# A minibinder on the strands of a YceI-like protein

The starting design is a helical minibinder of 64 residues, modelled against the strands and adjoining loops of a bacterial lipid/polyisoprenoid-binding YceI-like domain-containing protein.

Target sequence: MKKMLLILLVISGLQATAGEYVIDGAHSHVMFKIKHMTISSVMGRFEKFKGSFTFDPKHVDQSTGNVTIEVNSVNTDVGDRDKHLKSPEFFDVAKYPEMIFKSTKVVVKAKNYFQLKGNLTLHGVTQAITLDVEYGGTAVDPWGNTRVAFSATGKLNRKDYGLMWNKLLETGGLLVGEEVTINIEVEAILQK

Starting binder sequence: MFRDLTPEEQEAFAQEVLARLTDPEKRAKFLAFVARVRREGDKQSWRINHRLYRRNPPAFLRGS

In silico complex, binder last:
């Protein structure tokens, strides 16, 4: 009796706490990849973002969240490319400094796997996107913070956001594809 | 992908953190964490905290 009660308490202590979580930007990544029409890819990240979400592992479909990304934090490890991406020819950061995701629906697919649907506003244009999310579990870190971890992937077409820049001849065949692959790694901390 | 650490990886992670923690209070907290997760067989805590550390070692060591 006492032994079984102790086992149940330990098991329940390993489950994530339902509540509001704030993204830990220091331990999270927002990454993207776009293919050239050849055999190579352009890879990059957005280094500055913030967000929060509600999460209950017993009611994952009730989860909601919002993320704001500073578009001028784009980093492809090529300074001239980053400058060009920020210019009016592409992101136009002076006019559209932020990319905003607002969740609309969560669809559970399997244990620890769900789709996160939401509206992405990018370059002044709002489109629905779907992210495939893996829940990585929960832990209390050595400092007492309760954390959850997620990995997410998704795709978008940059032309759906009016990002039309494509120079074929003048750039020596620097034709980039339209499909952008999104890779996200999130660590988040339970509030209060 | 979320992969569990082997016992060897767990020990290596713990030793690397202890080699870098100089604050006695943070060392005590980390040792208590290690003792708890070993006692409970909590592979999830090893995985997530190792991932935190690898992503940003200075931030992890500050205890933020």
């Amino acid at each position: 009796m006492k032994k079984m009660l102790l086992i149940l308490l330990v098991i329940s202590g390993l489950q994530a706490t339902a509540g509001e979580y704030v993204i830990d930007g220091a331990h999270s990544h927002v990454m993207f990849k776009i293919k050239h029409m050849t055999i190579s890819s352009v890879m990059g990240r957005f280094e500055k973002f913030k967000g929060s979400f509600t999460f209950d592992p017993k009611h994952v479909d009730q989860s909601t969240g919002n993320v704001t990304i500073e578009v001028n934090s784009v980093n492809t490890d090529v300074g001239d490319r980053d400058k060009h991406l920020k210019s009016p020819e592409f992101f136009d950061v002076a006019k559209y400094p932020e990319m905003i995701f607002k969740s609309t629906k969560v669809v559970v697919k399997a244990k620890n796997y769900f789709q996160l649907k939401g509206n992405l506003t990018l370059h002044g244009v709002t489109q629905a996107i779907t992210l495939d999310v893996e829940y990585g579990g929960t832990a209390v870190d050595p400092w007492g913070n309760t954390r959850v971890a997620f990995s997410a992937t998704g795709k978008l077409n940059r032309k759906d956001y009016g990002l039309m820049w494509n120079k074929l001849l003048e750039t020596g065949g620097l034709l980039v594809g339209e499909e952008v692959t999104i890779n996200i790694e999130v660590e988040a901390i339970l509030q209060k | 992908m979320f992969r569990d650490l082997t016992p060897e990886e767990q020990e290596a992670f713990a030793q690397e953190v202890l080699a870098r923690l100089t604050d006695p209070e943070k060392r005590a907290k980390f040792l208590a964490f290690v003792a708890r997760v070993r006692r409970e067989g909590d592979k999830q805590s090893w995985r997530i905290n190792h991932r935190l550390y690898r992503r940003n070692p200075p931030a992890f060591l500050r205890g933020s």

Helix 3 of the binder lies across the strands, placing Ile48 on the target's Gly137 to Ala139, and Arg51 and Arg55 at an acidic patch formed by the target's Glu185 and Glu187. The binder's Phe2 rests on the strands nearby, while its helix 2 and Phe60 gather around a target loop bearing Pro142 and Trp143. All structures and effects on binding here are computed, and so are plausible guesses rather than measurements.

## The binder's termini

Upon substitution of glutamate in place of the binder's Phe2, the complex is predicted to form far less readily. The phenyl ring, in the N-terminal loop, covers the target's Glu134 to Gly136 and Ala149 to Ser151, whereas the mutant cannot be placed reliably. Losing the ring and bringing a negative charge near Glu134 probably both count against it.

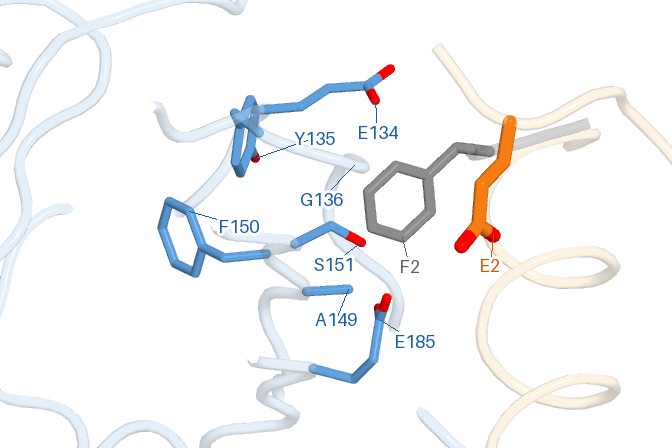
Glutamate (orange) in place of the binder's Phe2 (gray), overlaid on the earlier pose, with target residues including Glu134, Tyr135 and Phe150 in blue. These views use one predicted model apiece and draw its polar contacts as dashes; a bond that most other predictions lack is treated as absent in the text.

For the binder carrying glutamine in place of Ser64, the predicted association is favored over that of the starting design. This C-terminal residue only grazes the target's Trp143 and Arg147, and the longer glutamine also brushes His27. Such faint contacts do not explain the gain. The substitution is carried forward.

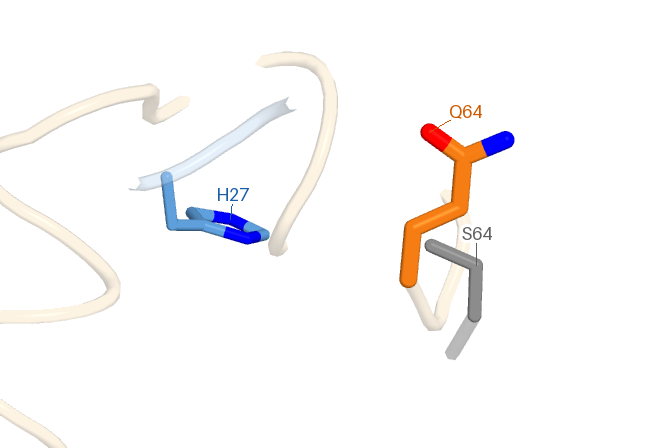
Glutamine in place of the binder's Ser64, with the target's His27.

Carrying asparagine in place of Phe2, the binder is expected to bind more weakly than the best design so far. The small amide keeps no lasting contact with the strands that the ring covers, and a salt bridge to the target's Glu187 passes from the binder's Arg51 to Arg55. Since a neutral replacement also suffers, though less than glutamate, the ring's packing seems to matter in itself. Phe2 stays.

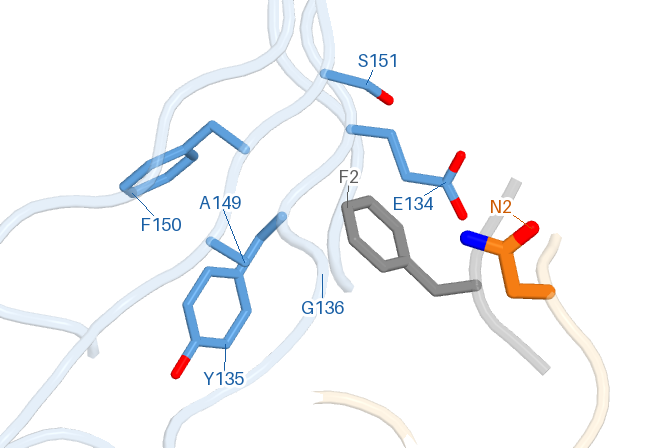
Asparagine in place of the binder's Phe2, with the target's Glu134 to Gly136 and Ala149 to Ser151.

## The target's Pro142 loop and acidic patch

Upon substitution of serine in place of Met1, tryptophan in place of Phe33 and alanine in place of Ser45 in the binder, the modelled complex forms more readily. In helix 2, Phe33 rests on the target's Pro142. Tryptophan keeps that contact, extends to Asp141 and forms a hydrogen bond to the backbone of Val140.

The indole offers a wider face and an NH donor that a phenyl ring lacks, while the binder's N-terminal residue and position 45 in helix 3 only skim the target before and after. The gain nevertheless cannot be assigned to any single substitution, and all three are kept.

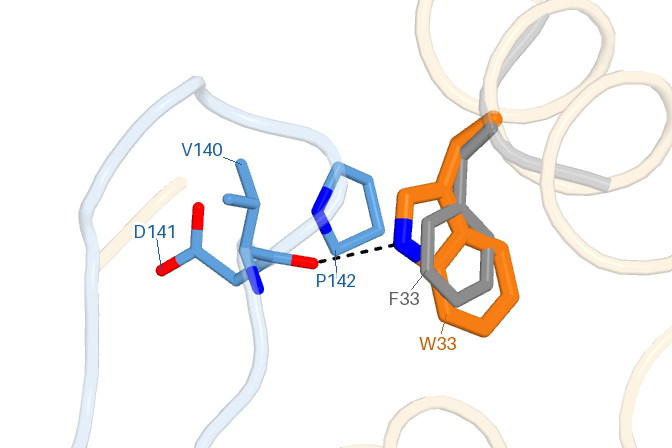
Tryptophan in place of the binder's Phe33, with the target's Val140, Asp141 and Pro142.

For the binder carrying leucine in place of Phe2 and lysine in place of both Arg51 and Arg55, the computed association is strongly disfavored relative to the best design so far. Leu2 fails to settle on the strands. Lys51 retains the salt bridge to the target's Glu185 but loses Glu187 and the hydrogen bond to the Phe150 backbone, and Lys55 holds only the target's His29. These substitutions preserve charge and hydrophobic character, so shape and hydrogen-bond geometry probably matter, although their separate costs are unknown. None is kept.

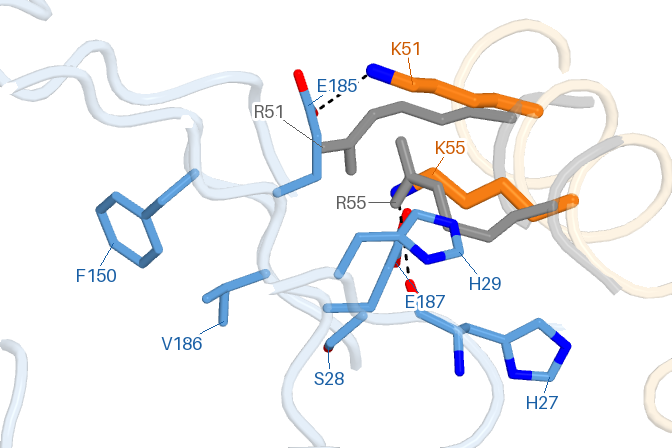
Lysine in place of the binder's Arg51 and Arg55, with the target's His27, His29, Phe150, Glu185 and Glu187.

Carrying isoleucine in place of Leu21, valine in place of Arg36 and leucine in place of Phe60, the binder is predicted to be much weaker than the best design so far. Before the change, Leu21 in a loop and Arg36 in helix 2 lightly touch the target's Trp143 and Val140, respectively. Phe60 in helix 4 lies against the target's Pro142 and Trp143, with a backbone hydrogen bond to the latter. Its loss is the natural suspect, but the mutant gives no dependable structure to confirm this and is set aside.

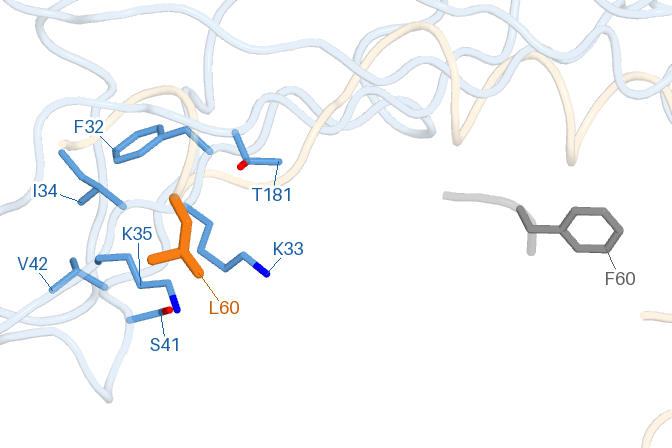
Leucine in place of the binder's Phe60, overlaid on the earlier pose, with target residues including Phe32, Lys33, Ile34 and Lys35.

Upon substitution of tryptophan in place of the binder's Phe60, the complex is expected to form much less readily. The indole still meets the target's Trp143 but loses Pro142 and the backbone hydrogen bond, and the binder's Arg55 no longer packs against the target's His27. Aromatic character alone appears insufficient, perhaps because the larger ring cannot sit as phenylalanine does. Phe60 is retained.

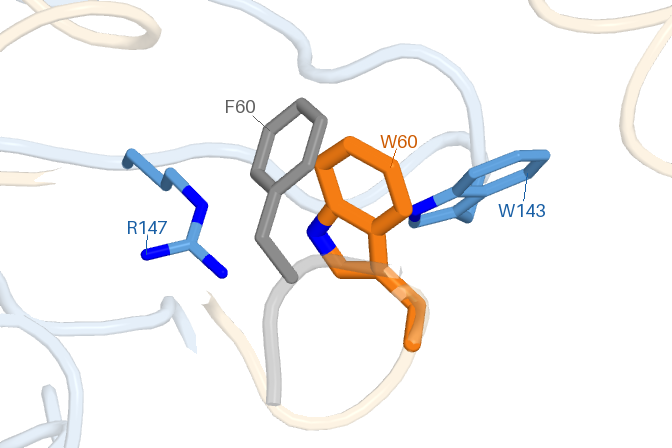
Tryptophan in place of the binder's Phe60, with the earlier binder overlaid on the new pose beside the target's Trp143 and Arg147.

## Helix 3 across the strands

For the binder carrying methionine in place of Arg55, the predicted association is favored over that of the best design so far. Arginine forms a salt bridge with the target's Glu185 and a hydrogen bond to the His27 backbone. Methionine gives these up, but still lies against His27, His29 and Glu185 and adds Ser28. A flexible, uncharged chain may suit the histidine rings and cost less to remove from water, while the binder's Arg51 continues to pair with the acidic patch. Met55 is carried forward.

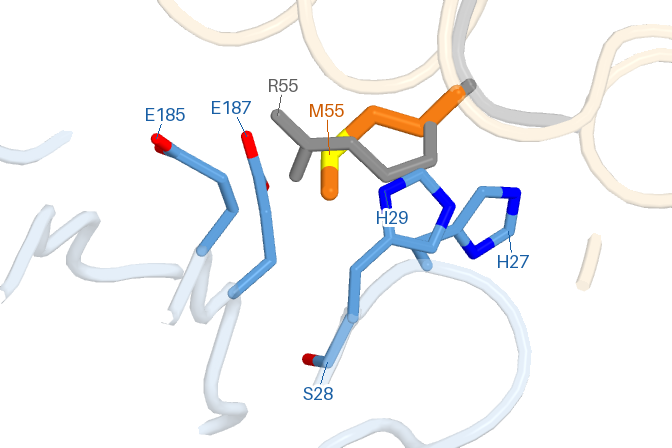
Methionine in place of the binder's Arg55, with the target's His27, Ser28, His29, Glu185 and Glu187.

Carrying tyrosine in place of Ile48, the binder is expected to be far weaker than the best design so far. Tyrosine keeps the packing on the target's Gly137 to Ala139, reaches Arg147 and Ala149, and forms hydrogen bonds to Glu187 and the Val148 backbone. New backbone hydrogen bonds appear elsewhere too, yet the binder's Phe2 loses its hold on the target's Glu134 to Gly136. The added bulk may buy local contacts at the expense of more valuable ones, and Ile48 stays.

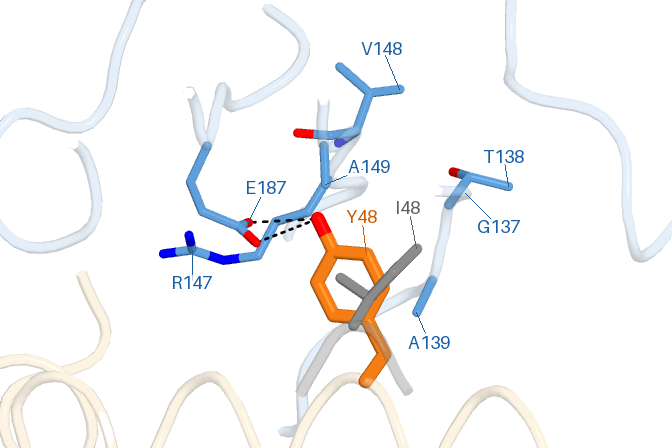
Tyrosine in place of the binder's Ile48, with the target's Gly137 to Ala139, Arg147 to Ala149 and Glu187.

## Around the target's Trp143

Upon substitution of glutamate in place of Ser1, leucine in place of Phe60 and lysine in place of Gly63 in the binder, the complex is predicted to form far less readily. In the best design so far, Ser1 forms a hydrogen bond to the target's Glu134, and Gly63, in the C-terminal loop, brushes the target's Trp143. The mutant has no trustworthy placement and is dropped. Repulsion from Glu134 and loss of the Phe60 ring are both plausible causes, but cannot be separated.

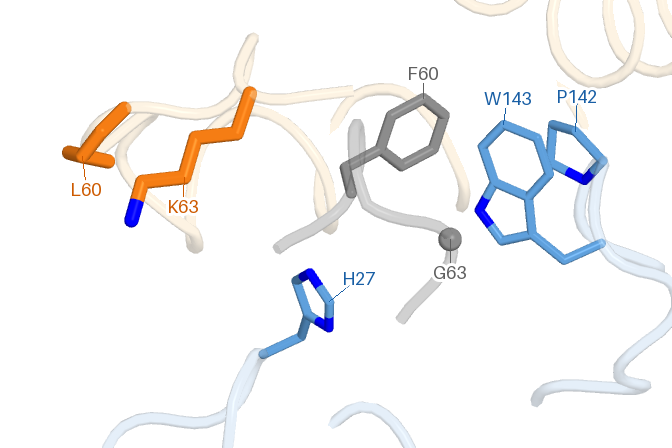
Leucine in place of the binder's Phe60 and lysine in place of its Gly63, overlaid on the earlier pose, with the target's His27, Pro142 and Trp143.

For the binder carrying arginine in place of Lys29, the computed association is on par with that of the best design so far. Either side chain reaches from helix 2 to the target's Trp143, as long cationic groups readily do with an indole. Arginine adds a hydrogen bond to that residue's backbone, while the binder's Met55 loses the target's Ser28. With no clear net benefit, Lys29 remains.

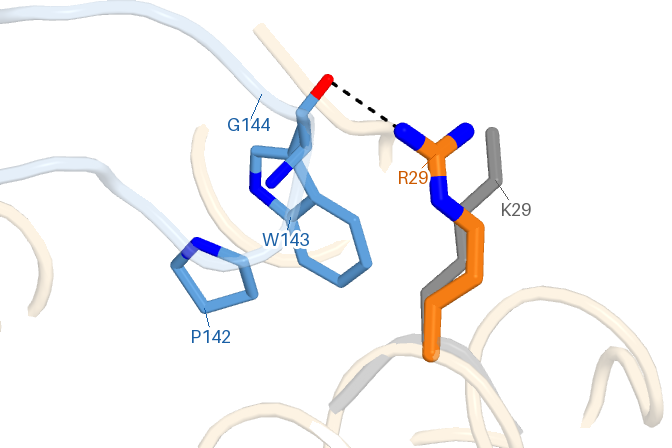
Arginine in place of the binder's Lys29, with the target's Pro142, Trp143 and Gly144.

Carrying tyrosine in place of Trp33, the binder is predicted to be weaker than the best design so far. Tyrosine also bonds to the backbone of the target's Val140 and packs along Val140 to Pro142, so local contacts hardly explain the decline. Elsewhere, the binder's Asn49 gains the target's Pro142 while its Phe60 loses packing against the target's Trp143, suggesting a less favorable seating of the loop. Trp33 is kept.

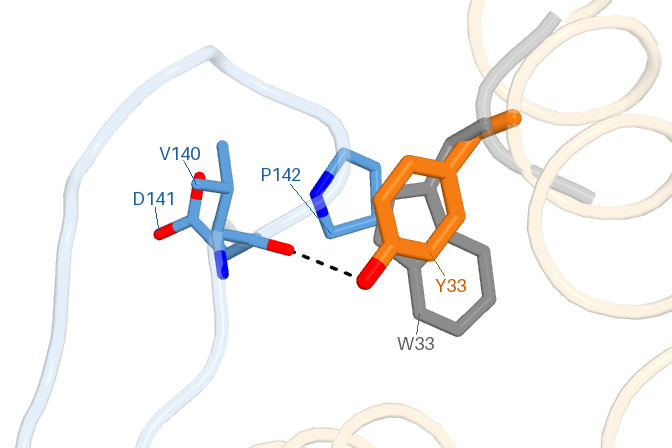
Tyrosine in place of the binder's Trp33, with the target's Val140, Asp141 and Pro142.

## The arginines of helices 2 and 3

Upon substitution of glutamine in place of Ala45, tryptophan in place of Arg51 and threonine in place of Phe60 in the binder, the modelled complex forms much less readily. Ala45 merely grazes the target's Ala139, but Arg51 pairs with the target's Glu185 and Glu187 and bonds to the backbones of Phe150 and Val186. Tryptophan cannot supply that charge, nor threonine the ring of Phe60. No reliable arrangement emerges to distinguish these costs, and the mutant is discarded.

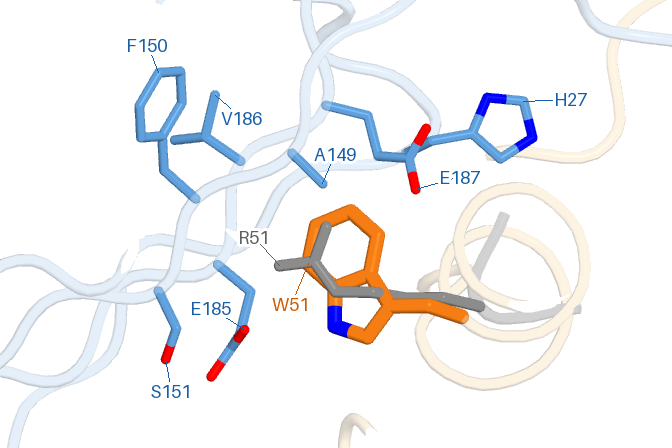
Tryptophan in place of the binder's Arg51, overlaid on the earlier pose, with target residues including Phe150, Glu185, Val186 and Glu187.

For the binder carrying aspartate in place of Arg36, the predicted association is about level with that of the best design so far. This helix 2 arginine has only a glancing contact with the target's Val140, and aspartate has no persistent one. Tolerance of a reversed charge suggests a peripheral position. The substitution is not adopted.

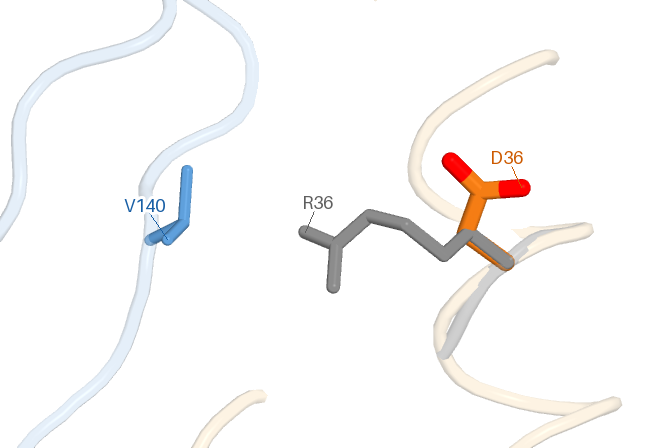
Aspartate in place of the binder's Arg36, with the target's Val140.

Carrying glutamine in place of Arg51, the binder is expected to be much weaker than the best design so far. The salt bridges to the target's Glu185 and Glu187 vanish along with the hydrogen bonds to the Phe150 and Val186 backbones, leaving a faint touch on Glu187. This mutant isolates position 51 and suggests that a shorter, neutral amide cannot replace the reach and charge of arginine, which stays.

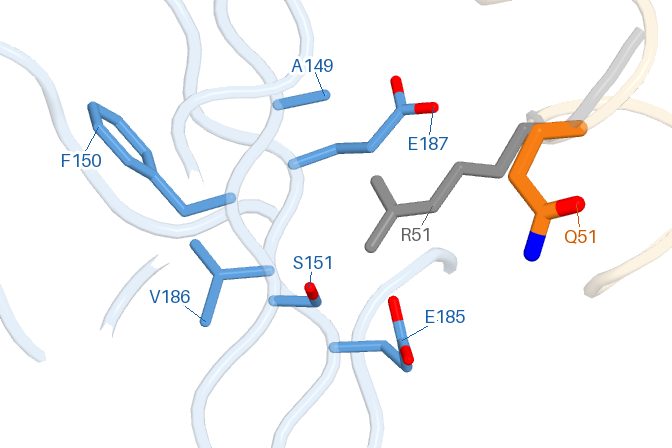
Glutamine in place of the binder's Arg51, with the target's Ala149 to Ser151 and Glu185 to Glu187.

## The interface as a whole

The best design overall carries Ser1, Trp33, Ala45, Met55 and Gln64. Its interface is modelled with confidence, and it is predicted to bind far better than the starting design.

Final binder sequence: SFRDLTPEEQEAFAQEVLARLTDPEKRAKFLAWVARVRREGDKQAWRINHRLYRMNPPAFLRGQ

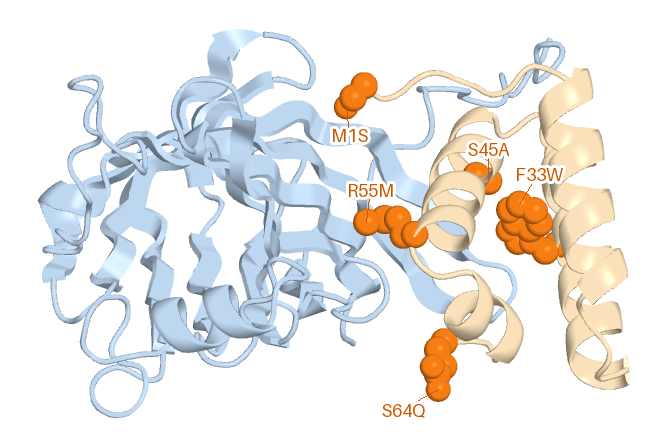
The whole final complex, with the target in pale blue, the binder in pale orange and side chains that differ from the start as orange spheres.

Along the target's strands, the predictions favor a binder with phenylalanine at position 2, compact isoleucine at 48 and arginine at 51 to engage the acidic patch and nearby backbone. At 55, beside the target's His27 and His29, they prefer methionine packing to an arginine salt bridge. Around the target's Pro142 and Trp143 they favor tryptophan at binder position 33 and phenylalanine at 60, while 29 accepts lysine or arginine and 36 tolerates a reversed charge.

They disfavor polar replacements for the binder's Phe2, glutamine at 51, tyrosine at 33, and bulkier rings at 48 or 60. Smaller residues at 60, leucine at 2 and lysine at 51 also fare poorly, though only tested alongside other substitutions. In these models, a new contact is best judged by whether the rest of the interface stays seated.